# Nanobody mutations against a PVC group amino acid-binding protein

Target, an amino acid-binding protein from the PVC group: MNNIRQLSVFLENRPGHLGQVCRALAGAGINIVTMTLADTTEFGIIRLIIREWREAKDILERAGFTVKATDVLAIEVADEPGGLEAVLRTAAGAGLSVEYMYAFARGTGNKAMIVICFDDPAAAAAALRTAGAGVISAEEFYSEKQK

Starting nanobody, numbered sequentially like the target: QVQLQESGGGLVQAGGSLRLSCAASGSLRGVLLMGWYRQAPGKEREFVAGIAPGDILLYADSVKGRFTISRDNAKNTVYLQMNSLKPEDTAVYYCAVRKEEYTLGEGLTRTTKYYWGQGTQVTVSS

Predicted complex (target, then binder):
């Protein structure tokens, strides 16, 4: 069972730091699958999903950024009312806690992809798969079909 | 809701040390930062130190090497050990929690909420 690895890049909020992250990765030919920002006026956290996350982490650390890798789950939900609520209800029933989540589209248009950080990613993956939720493996997440 | 209670402030001579504590109660899900800010008279509130997800420690440049932030998860308490204190460290120190909250309505909505303690005075004399 392969969970998705997310990188969390911590930025002091100074002009140009987000651009520096993007340029460092672009200079290495690394594609960002999704990016979200949890920002403040004092500092920011960029959450990145990247196939080459190990190389990306090394590059960003050498550029002076603080970077952490975290296991997250990618879950496909029907783009309809109640889809995400059902996933959250299943997780709550298994005693699992959501730390944060974010959505992105994969380009198909009829499904939503939700990335969720749980307190126990392995237990969450097991419980959600047993309940029939659409947990996506890292291999499937990065498949060439989305390109 | 999150409620924050600071303690440990006081008067200390330059070069001395103080340890601040902040006990948090309420929901601590989705925390982006738990840490400390300070506000000196006539100045704006500024970041001092914080703990981000993954136990990443963040420090303002002015306190690096002198202050250490730590957390006791069993007690939901954050500590700021302040060593080699200087008169310019004199301020009201505020515990802060910043967290994400998610609302399911017509779609997924993310908001960021900030919670502050009442503050504790730290005075460093020459």
């Amino acid at each position: 069972m392969n969970n998705i690895r997310q990188l969390s890049v911590f930025l002091e909020n100074r002009p140009g730091h987000l651009g520096q992250v993007c340029r460092a990765l672009a200079g290495a030919g690394i594609n960002i699958v999704t990016m979200t920002l949890a920002d403040t006026t004092e500092f920011g956290i960029i959450r990145l999903i990247i196939r080459e996350w190990r190389e990306a982490k090394d590059i960003l650390e050498r550029a002076g950024f603080t970077v952490k890798a975290t296991d997250v789950l990618a879950i496909e939900v029907a783009d309809e009312p109640g889809g995400l609520e059902a996933v959250l209800r299943t997780a709550a029933g298994a005693g699992l806690s959501v730390e944060y989540m974010y959505a992105f589209a994969r380009g198909t248009g009829n499904k939503a992809m939700i990335v969720i950080c749980f307190d126990d990613p392995a237990a969450a993956a097991a419980a959600l798969r047993t309940a029939g939720a659409g947990v996506i493996s890292a291999e499937e997440f990065y498949s060439e079909k989305q390109k | 809701q999150v409620q924050l209670q600071e303690s440990g402030g006081g008067l200390v001579q330059a070069g001395g040390s103080l340890r601040l504590s902040c006990a948090a109660s309420g929901s601590l899900r989705g925390v982006l930062l738990m840490g400390w800010y300070r506000q000196a008279p006539g100045k704006e509130r500024e970041f001092v130190a914080g703990i981000a997800p993954g136990d990443i420690l963040l420090y303002a440049d002015s306190v690096k090497g002198r202050f250490t932030i730590s957390r006791d998860n069993a007690k939901n308490t954050v500590y700021l050990q302040m060593n080699s204190l200087k008169p310019e460290d004199t301020a009201v120190y505020y515990c802060a929690v910043r967290k994400e909250e998610y609302t399911l309505g017509e779609g997924l909505t993310r908001t960021t909420k900030y919670y502050w303690g009442q503050g504790t005075q730290v005075t460093v004399s020459s």

All structures and binding effects here are computational predictions, not experimental measurements.

## P53W + R98H

What is the expected binding outcome of P53W + R98H in the nanobody?

Result: Probably improved binding. The starting design has no reliable pose, but this variant does. W53 in CDR2 lies against target S8, F10, F43, I45 and K68, while H98 in CDR3 meets target T40. Either mutation could be responsible, and both enter the parent, the best design so far.

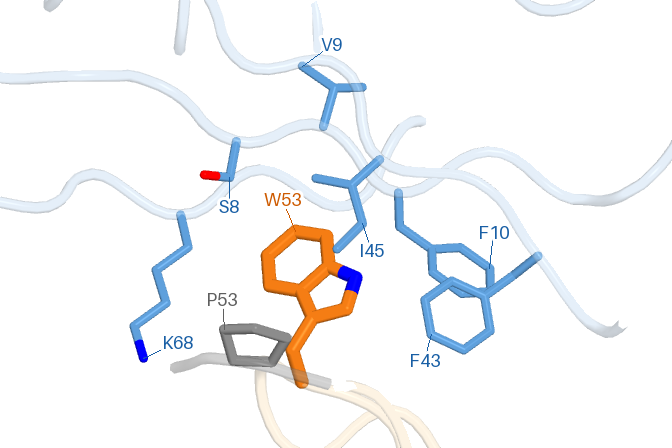
P53W beside target S8, F10, F43, I45 and K68, with the old side chain gray, the new one orange and target residues blue. In every panel, a dashed line is a polar contact in that particular model; the discussion ignores those that don't recur across predictions.

## R29S + G30N

Would you expect R29S + G30N to loosen the binder's hold?

Result: Yes, it is predicted to loosen. In the parent's CDR1, R29 touches target S97 and forms salt bridges with E99 and D119, while the G30 backbone hydrogen-bonds to target E99. The variant has no dependable pose. Replacing flexible glycine may distort the loop, but neither mutation is isolated.

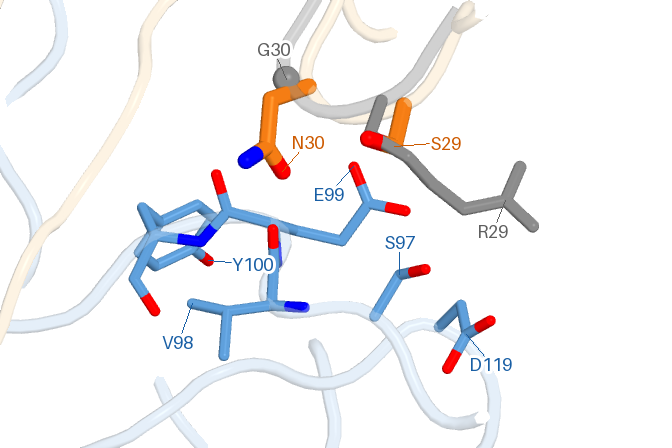
R29S + G30N laid onto the parent's pose, near target S97, E99 and D119.

## E100Y + L108N

Characterise the predicted binding outcome of E100Y + L108N.

Result: Severely impaired binding, with no convincing pose. In CDR3, the parent's E100 pairs with target R47, and its L108 rests against target M101. Tyrosine lacks the charge and asparagine the hydrophobic surface, so both could contribute.

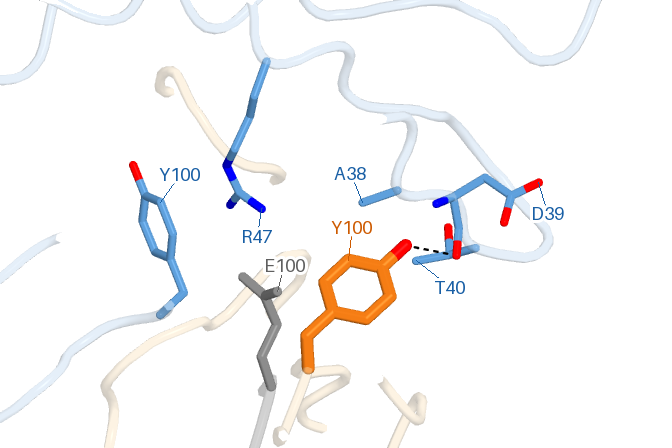
E100Y near target T40 and R47.

## R29T + Y102G

What is the expected binding outcome of R29T + Y102G?

Result: Probably diminished binding, and the pose becomes uncertain. The binder gives up R29's salt bridges and its CDR3 Y102, which lies against target Y100 and M101 and hydrogen-bonds to the M101 backbone. Glycine leaves no side chain to cover that patch, a plausible cost.

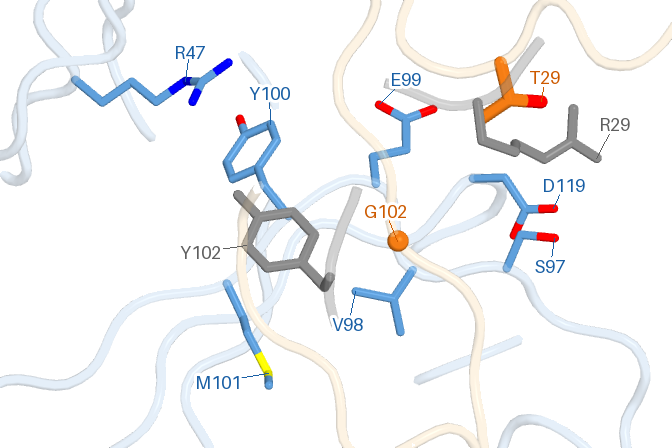
R29T + Y102G near target E99, Y100, M101 and D119.

## I56S

Would you expect I56S to loosen the hold?

Result: Yes, the modelled hold weakens, and no clear pose remains. The parent's I56 in CDR2 nestles against target F10 and T66. Small, polar serine is probably a poor partner for the phenylalanine ring.

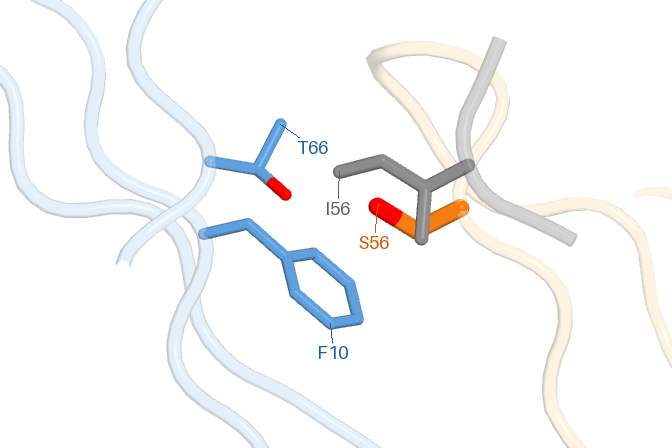
I56S beside target F10 and T66.

## E100L + Y102W

Characterise the predicted binding outcome of E100L + Y102W.

Result: Greatly impaired binding, without a trustworthy pose. Leucine cannot form a salt bridge with target R47. Tryptophan keeps an aromatic ring for target Y100 and M101, making the lost charge the likelier cause.

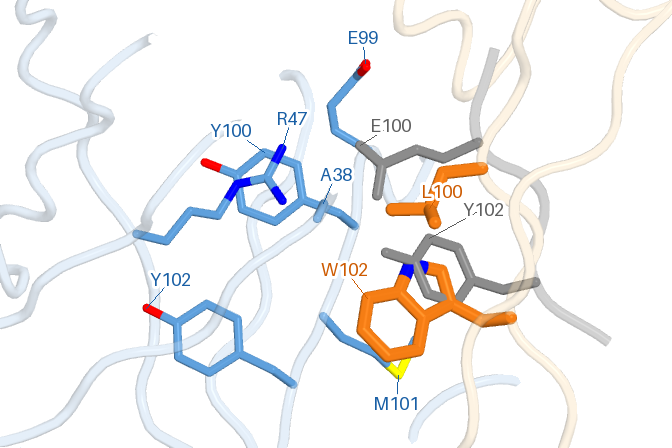
E100L + Y102W near target R47, Y100 and M101.

## W53P + E100R

What is the expected binding outcome of W53P + E100R?

Result: Probably much diminished binding, with the pose unresolved. Proline removes the broad ring beside target F10, F43 and I45, while arginine could repel target R47. Each E100 replacement so far accompanies a large loss, though always with a second mutation.

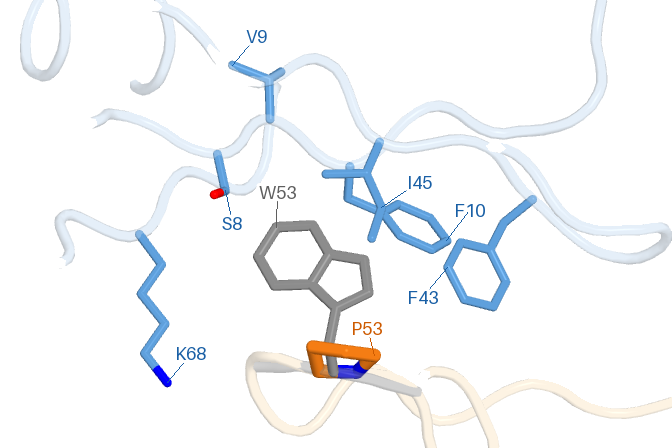
W53P laid onto the parent's pose, near target F10, F43 and I45.

## G54F

Would you expect G54F to loosen the hold?

Result: No, it is predicted to tighten greatly. Glycine in CDR2 only grazes target K68, whereas phenylalanine settles against it, plausibly along the lysine's hydrocarbon stem. Binder R110 and T112 also gain hydrogen bonds to the backbone of target L37 and D39, respectively. This variant becomes the parent.

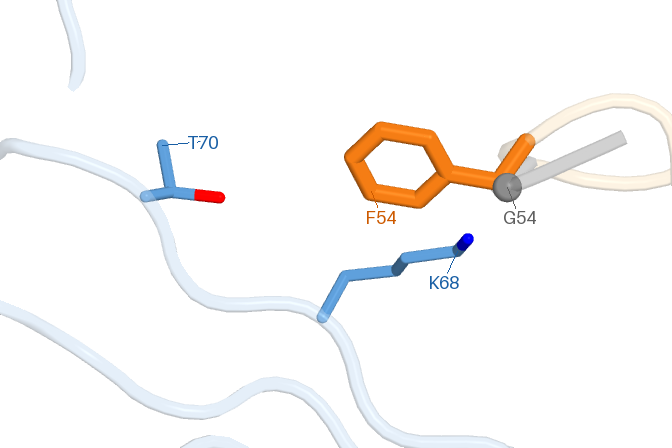
G54F beside target K68 and T70.

## F54L + L58R

Characterise the predicted binding outcome of F54L + L58R.

Result: Strongly impaired binding. L54 still reaches target K68, but CDR2 position 58 trades contact with target F10 and F43 for a hydrogen bond to the E42 backbone. Binder W53 loses target K68, and binder G30 its bond to target E99. Charged arginine may suit the aromatic patch poorly, though F54L could share the blame.

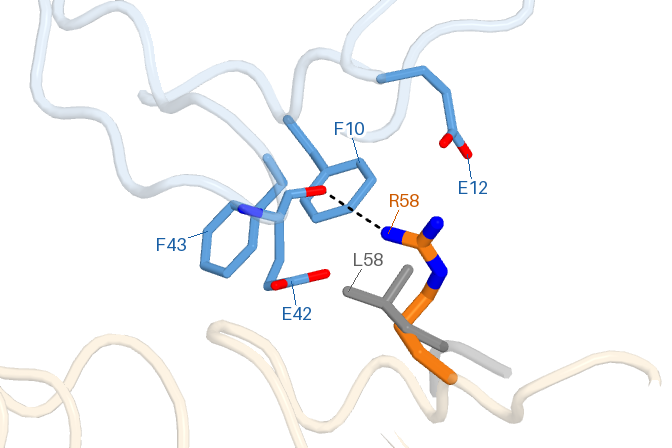
L58R near target F10, E42 and F43.

## L32I + Y102R

What is the expected binding outcome of L32I + Y102R?

Result: Probably far weaker binding, and no reliable pose. The parent's L32 in CDR1 touches target T40, and isoleucine branches differently. Arginine is the more drastic change, replacing the ring against target Y100 and M101 with a positive charge near target R47. Either could matter.

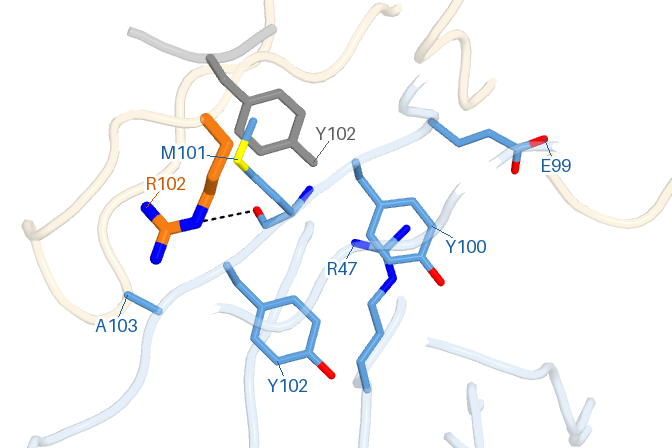
Y102R near target R47, Y100 and M101.

## Y102V + R110L

Would you expect Y102V + R110L to loosen the hold?

Result: Yes, the computed hold loosens sharply. Valine still touches target M101 but loses the hydrogen bond and target Y100. In CDR3, L110 meets target Y100, giving up arginine's contact with A38 and its bond to the L37 backbone. Binder G30 and T112 lose hydrogen bonds too, and L108 leaves target Y102. These losses apparently outweigh removing a like charge near target R47.

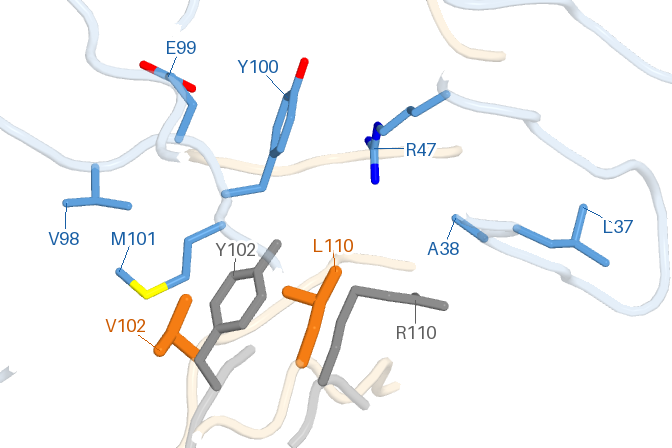
Y102V + R110L near target L37, A38, Y100 and M101.

## L33F + Y102F

Characterise the predicted binding outcome of L33F + Y102F.

Result: Essentially unchanged binding, so the parent stays. F33 in CDR1 meets target F43 as leucine does, and binder R29 loses some packing against target E99. F102 covers target Y100 and M101 without tyrosine's hydrogen bond, suggesting that the ring matters more than the hydroxyl.

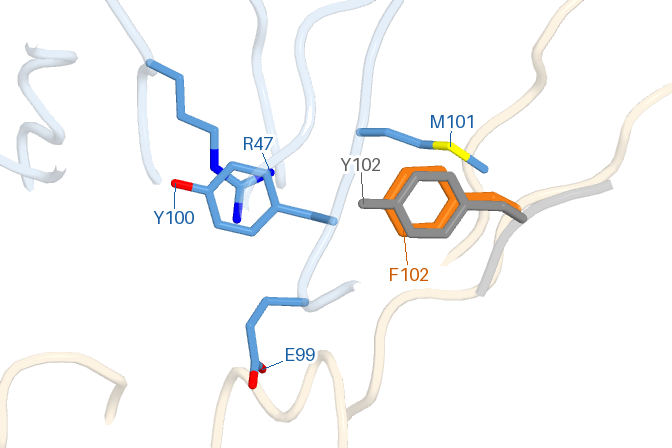
Y102F beside target Y100 and M101.

## R29A + W53S

What is the expected binding outcome of R29A + W53S?

Result: Probably improved binding. A29 gives up the salt bridges and merely brushes target S97, V98 and E99. S53 skims target F43 and I45, where tryptophan reaches S8, I45 and K68. Binder F54 gains target S8, while binder R110 loses its bond to target L37. The contacts do not readily explain the gain, but neither large side chain appears essential. Both mutations enter the parent.

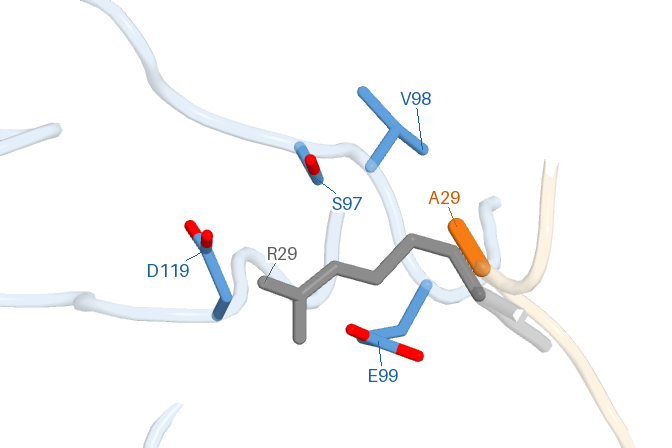
R29A near target S97, E99 and D119.

## Y102W

Would you expect Y102W to loosen the hold?

Result: No, the predicted hold is about the same, and the parent stays. Tryptophan covers target Y100 and M101 without the backbone hydrogen bond. This tolerance points to E100L as the cause of the earlier E100L + Y102W loss, although the parent has since changed.

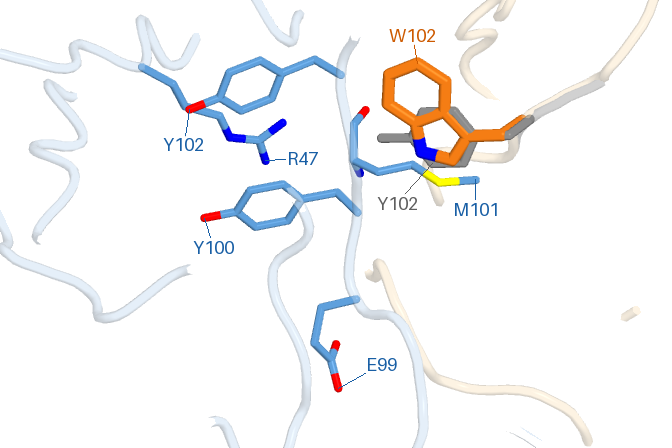
Y102W beside target Y100 and M101.

## A29R + K113Y

Characterise the predicted binding outcome of A29R + K113Y.

Result: Markedly impaired binding. Unlike alanine, R29 hydrogen-bonds to target S97 and pairs with D119. CDR3 position 113 has no lasting target contact as either residue. Binder L104 gains target E85 and L88, but T112 loses its bond to target D39, and Y114 leaves target T41. CDR3 may shift, through either mutation.

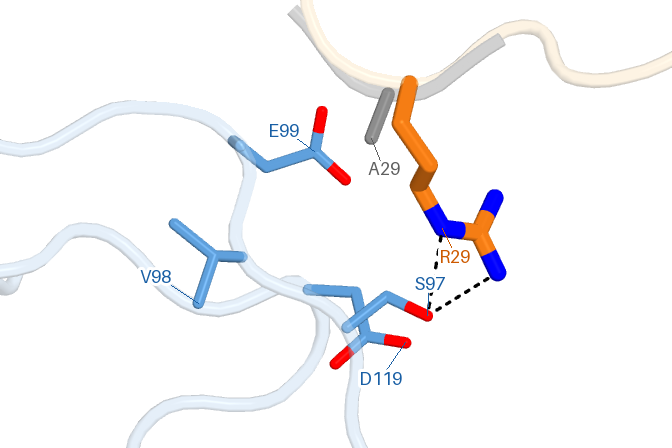
A29R near target S97 and D119.

## T112S

What is the expected binding outcome of T112S?

Result: Probably much diminished binding. Serine keeps a hydroxyl yet loses threonine's hydrogen bond to the target D39 backbone. Binder Y114 leaves target T41, L108 moves from target Y102 to L84, and L104 gains target E85 and L88. Threonine's methyl group may help hold CDR3 in place.

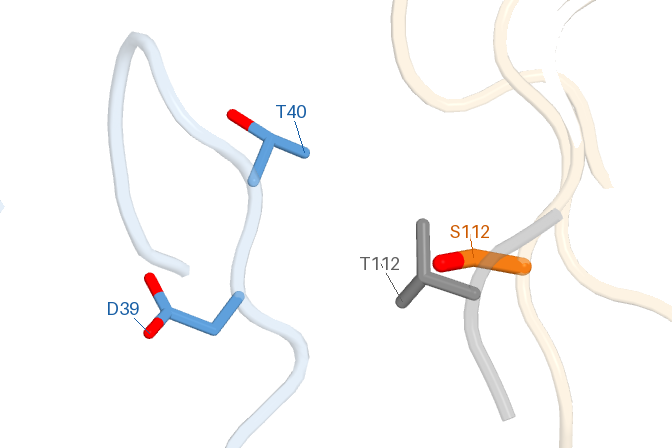
T112S beside target D39 and T40.

## Y102F + L108R

Would you expect Y102F + L108R to loosen the hold?

Result: Yes, it is predicted to loosen greatly. F102 keeps target Y100 and M101 and adds E99, though without the hydrogen bond. R108 abandons leucine's contacts with target M101 and Y102. Binder R110 regains its bond to target L37, but L58 leaves target F10 and Y114 leaves target T41. Since Y102F is tolerated alongside L33F, L108R is the likelier cause.

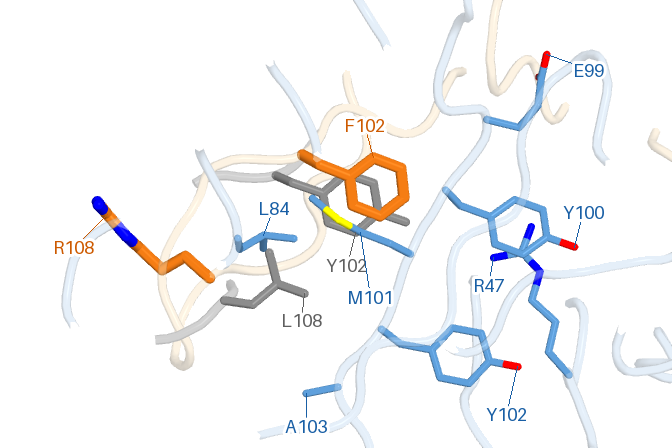
Y102F + L108R near target L84, Y100, M101 and Y102.

## The final design

The best design comes from the R29A + W53S variant and differs from the start by R29A + P53S + G54F + R98H. It has a confident modelled interface and far better predicted binding.

Final sequence: QVQLQESGGGLVQAGGSLRLSCAASGSLAGVLLMGWYRQAPGKEREFVAGIASFDILLYADSVKGRFTISRDNAKNTVYLQMNSLKPEDTAVYYCAVHKEEYTLGEGLTRTTKYYWGQGTQVTVSS

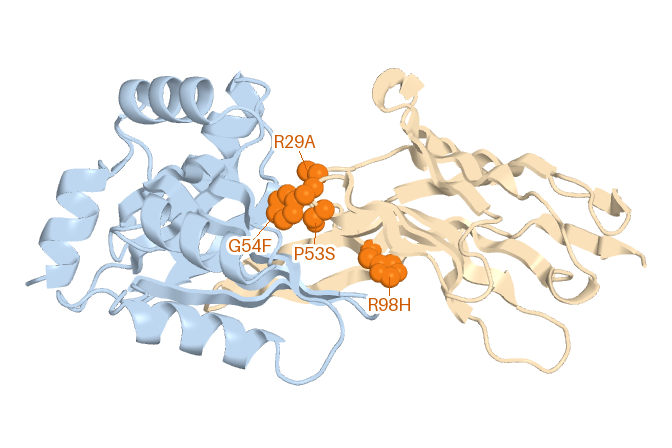
The final complex, with the target pale blue, the binder pale orange and side chains that differ from the start as orange spheres.

## What this target wants

The predictions favor hydrophobic cover for the target's strands. Binder A52, I56 and L58 meet target F10, with A52, L58 and L33 against target F43. F54 lies against target S8 and K68, and the gain from G54F alone is large. Binder position 102 favors an aromatic ring over target Y100 and M101, and position 108 favors leucine against target M101 and Y102.

Among polar contacts, the predictions favor an acidic binder E100 facing target R47, threonine at 112 bonding to the target D39 backbone, and G30 with its backbone bond to target E99. Binder L32 and H98 also meet target T40, while Y114 and framework Y37 and F47 meet the target's T41–E42 loop.

Small residues suffice at binder positions 29 and 53 in the final design. Avoid serine at 56 or 112. On the weaker evidence of paired mutations, also avoid replacing E100, removing the ring at 102, or putting polar or charged side chains at 58 and 108.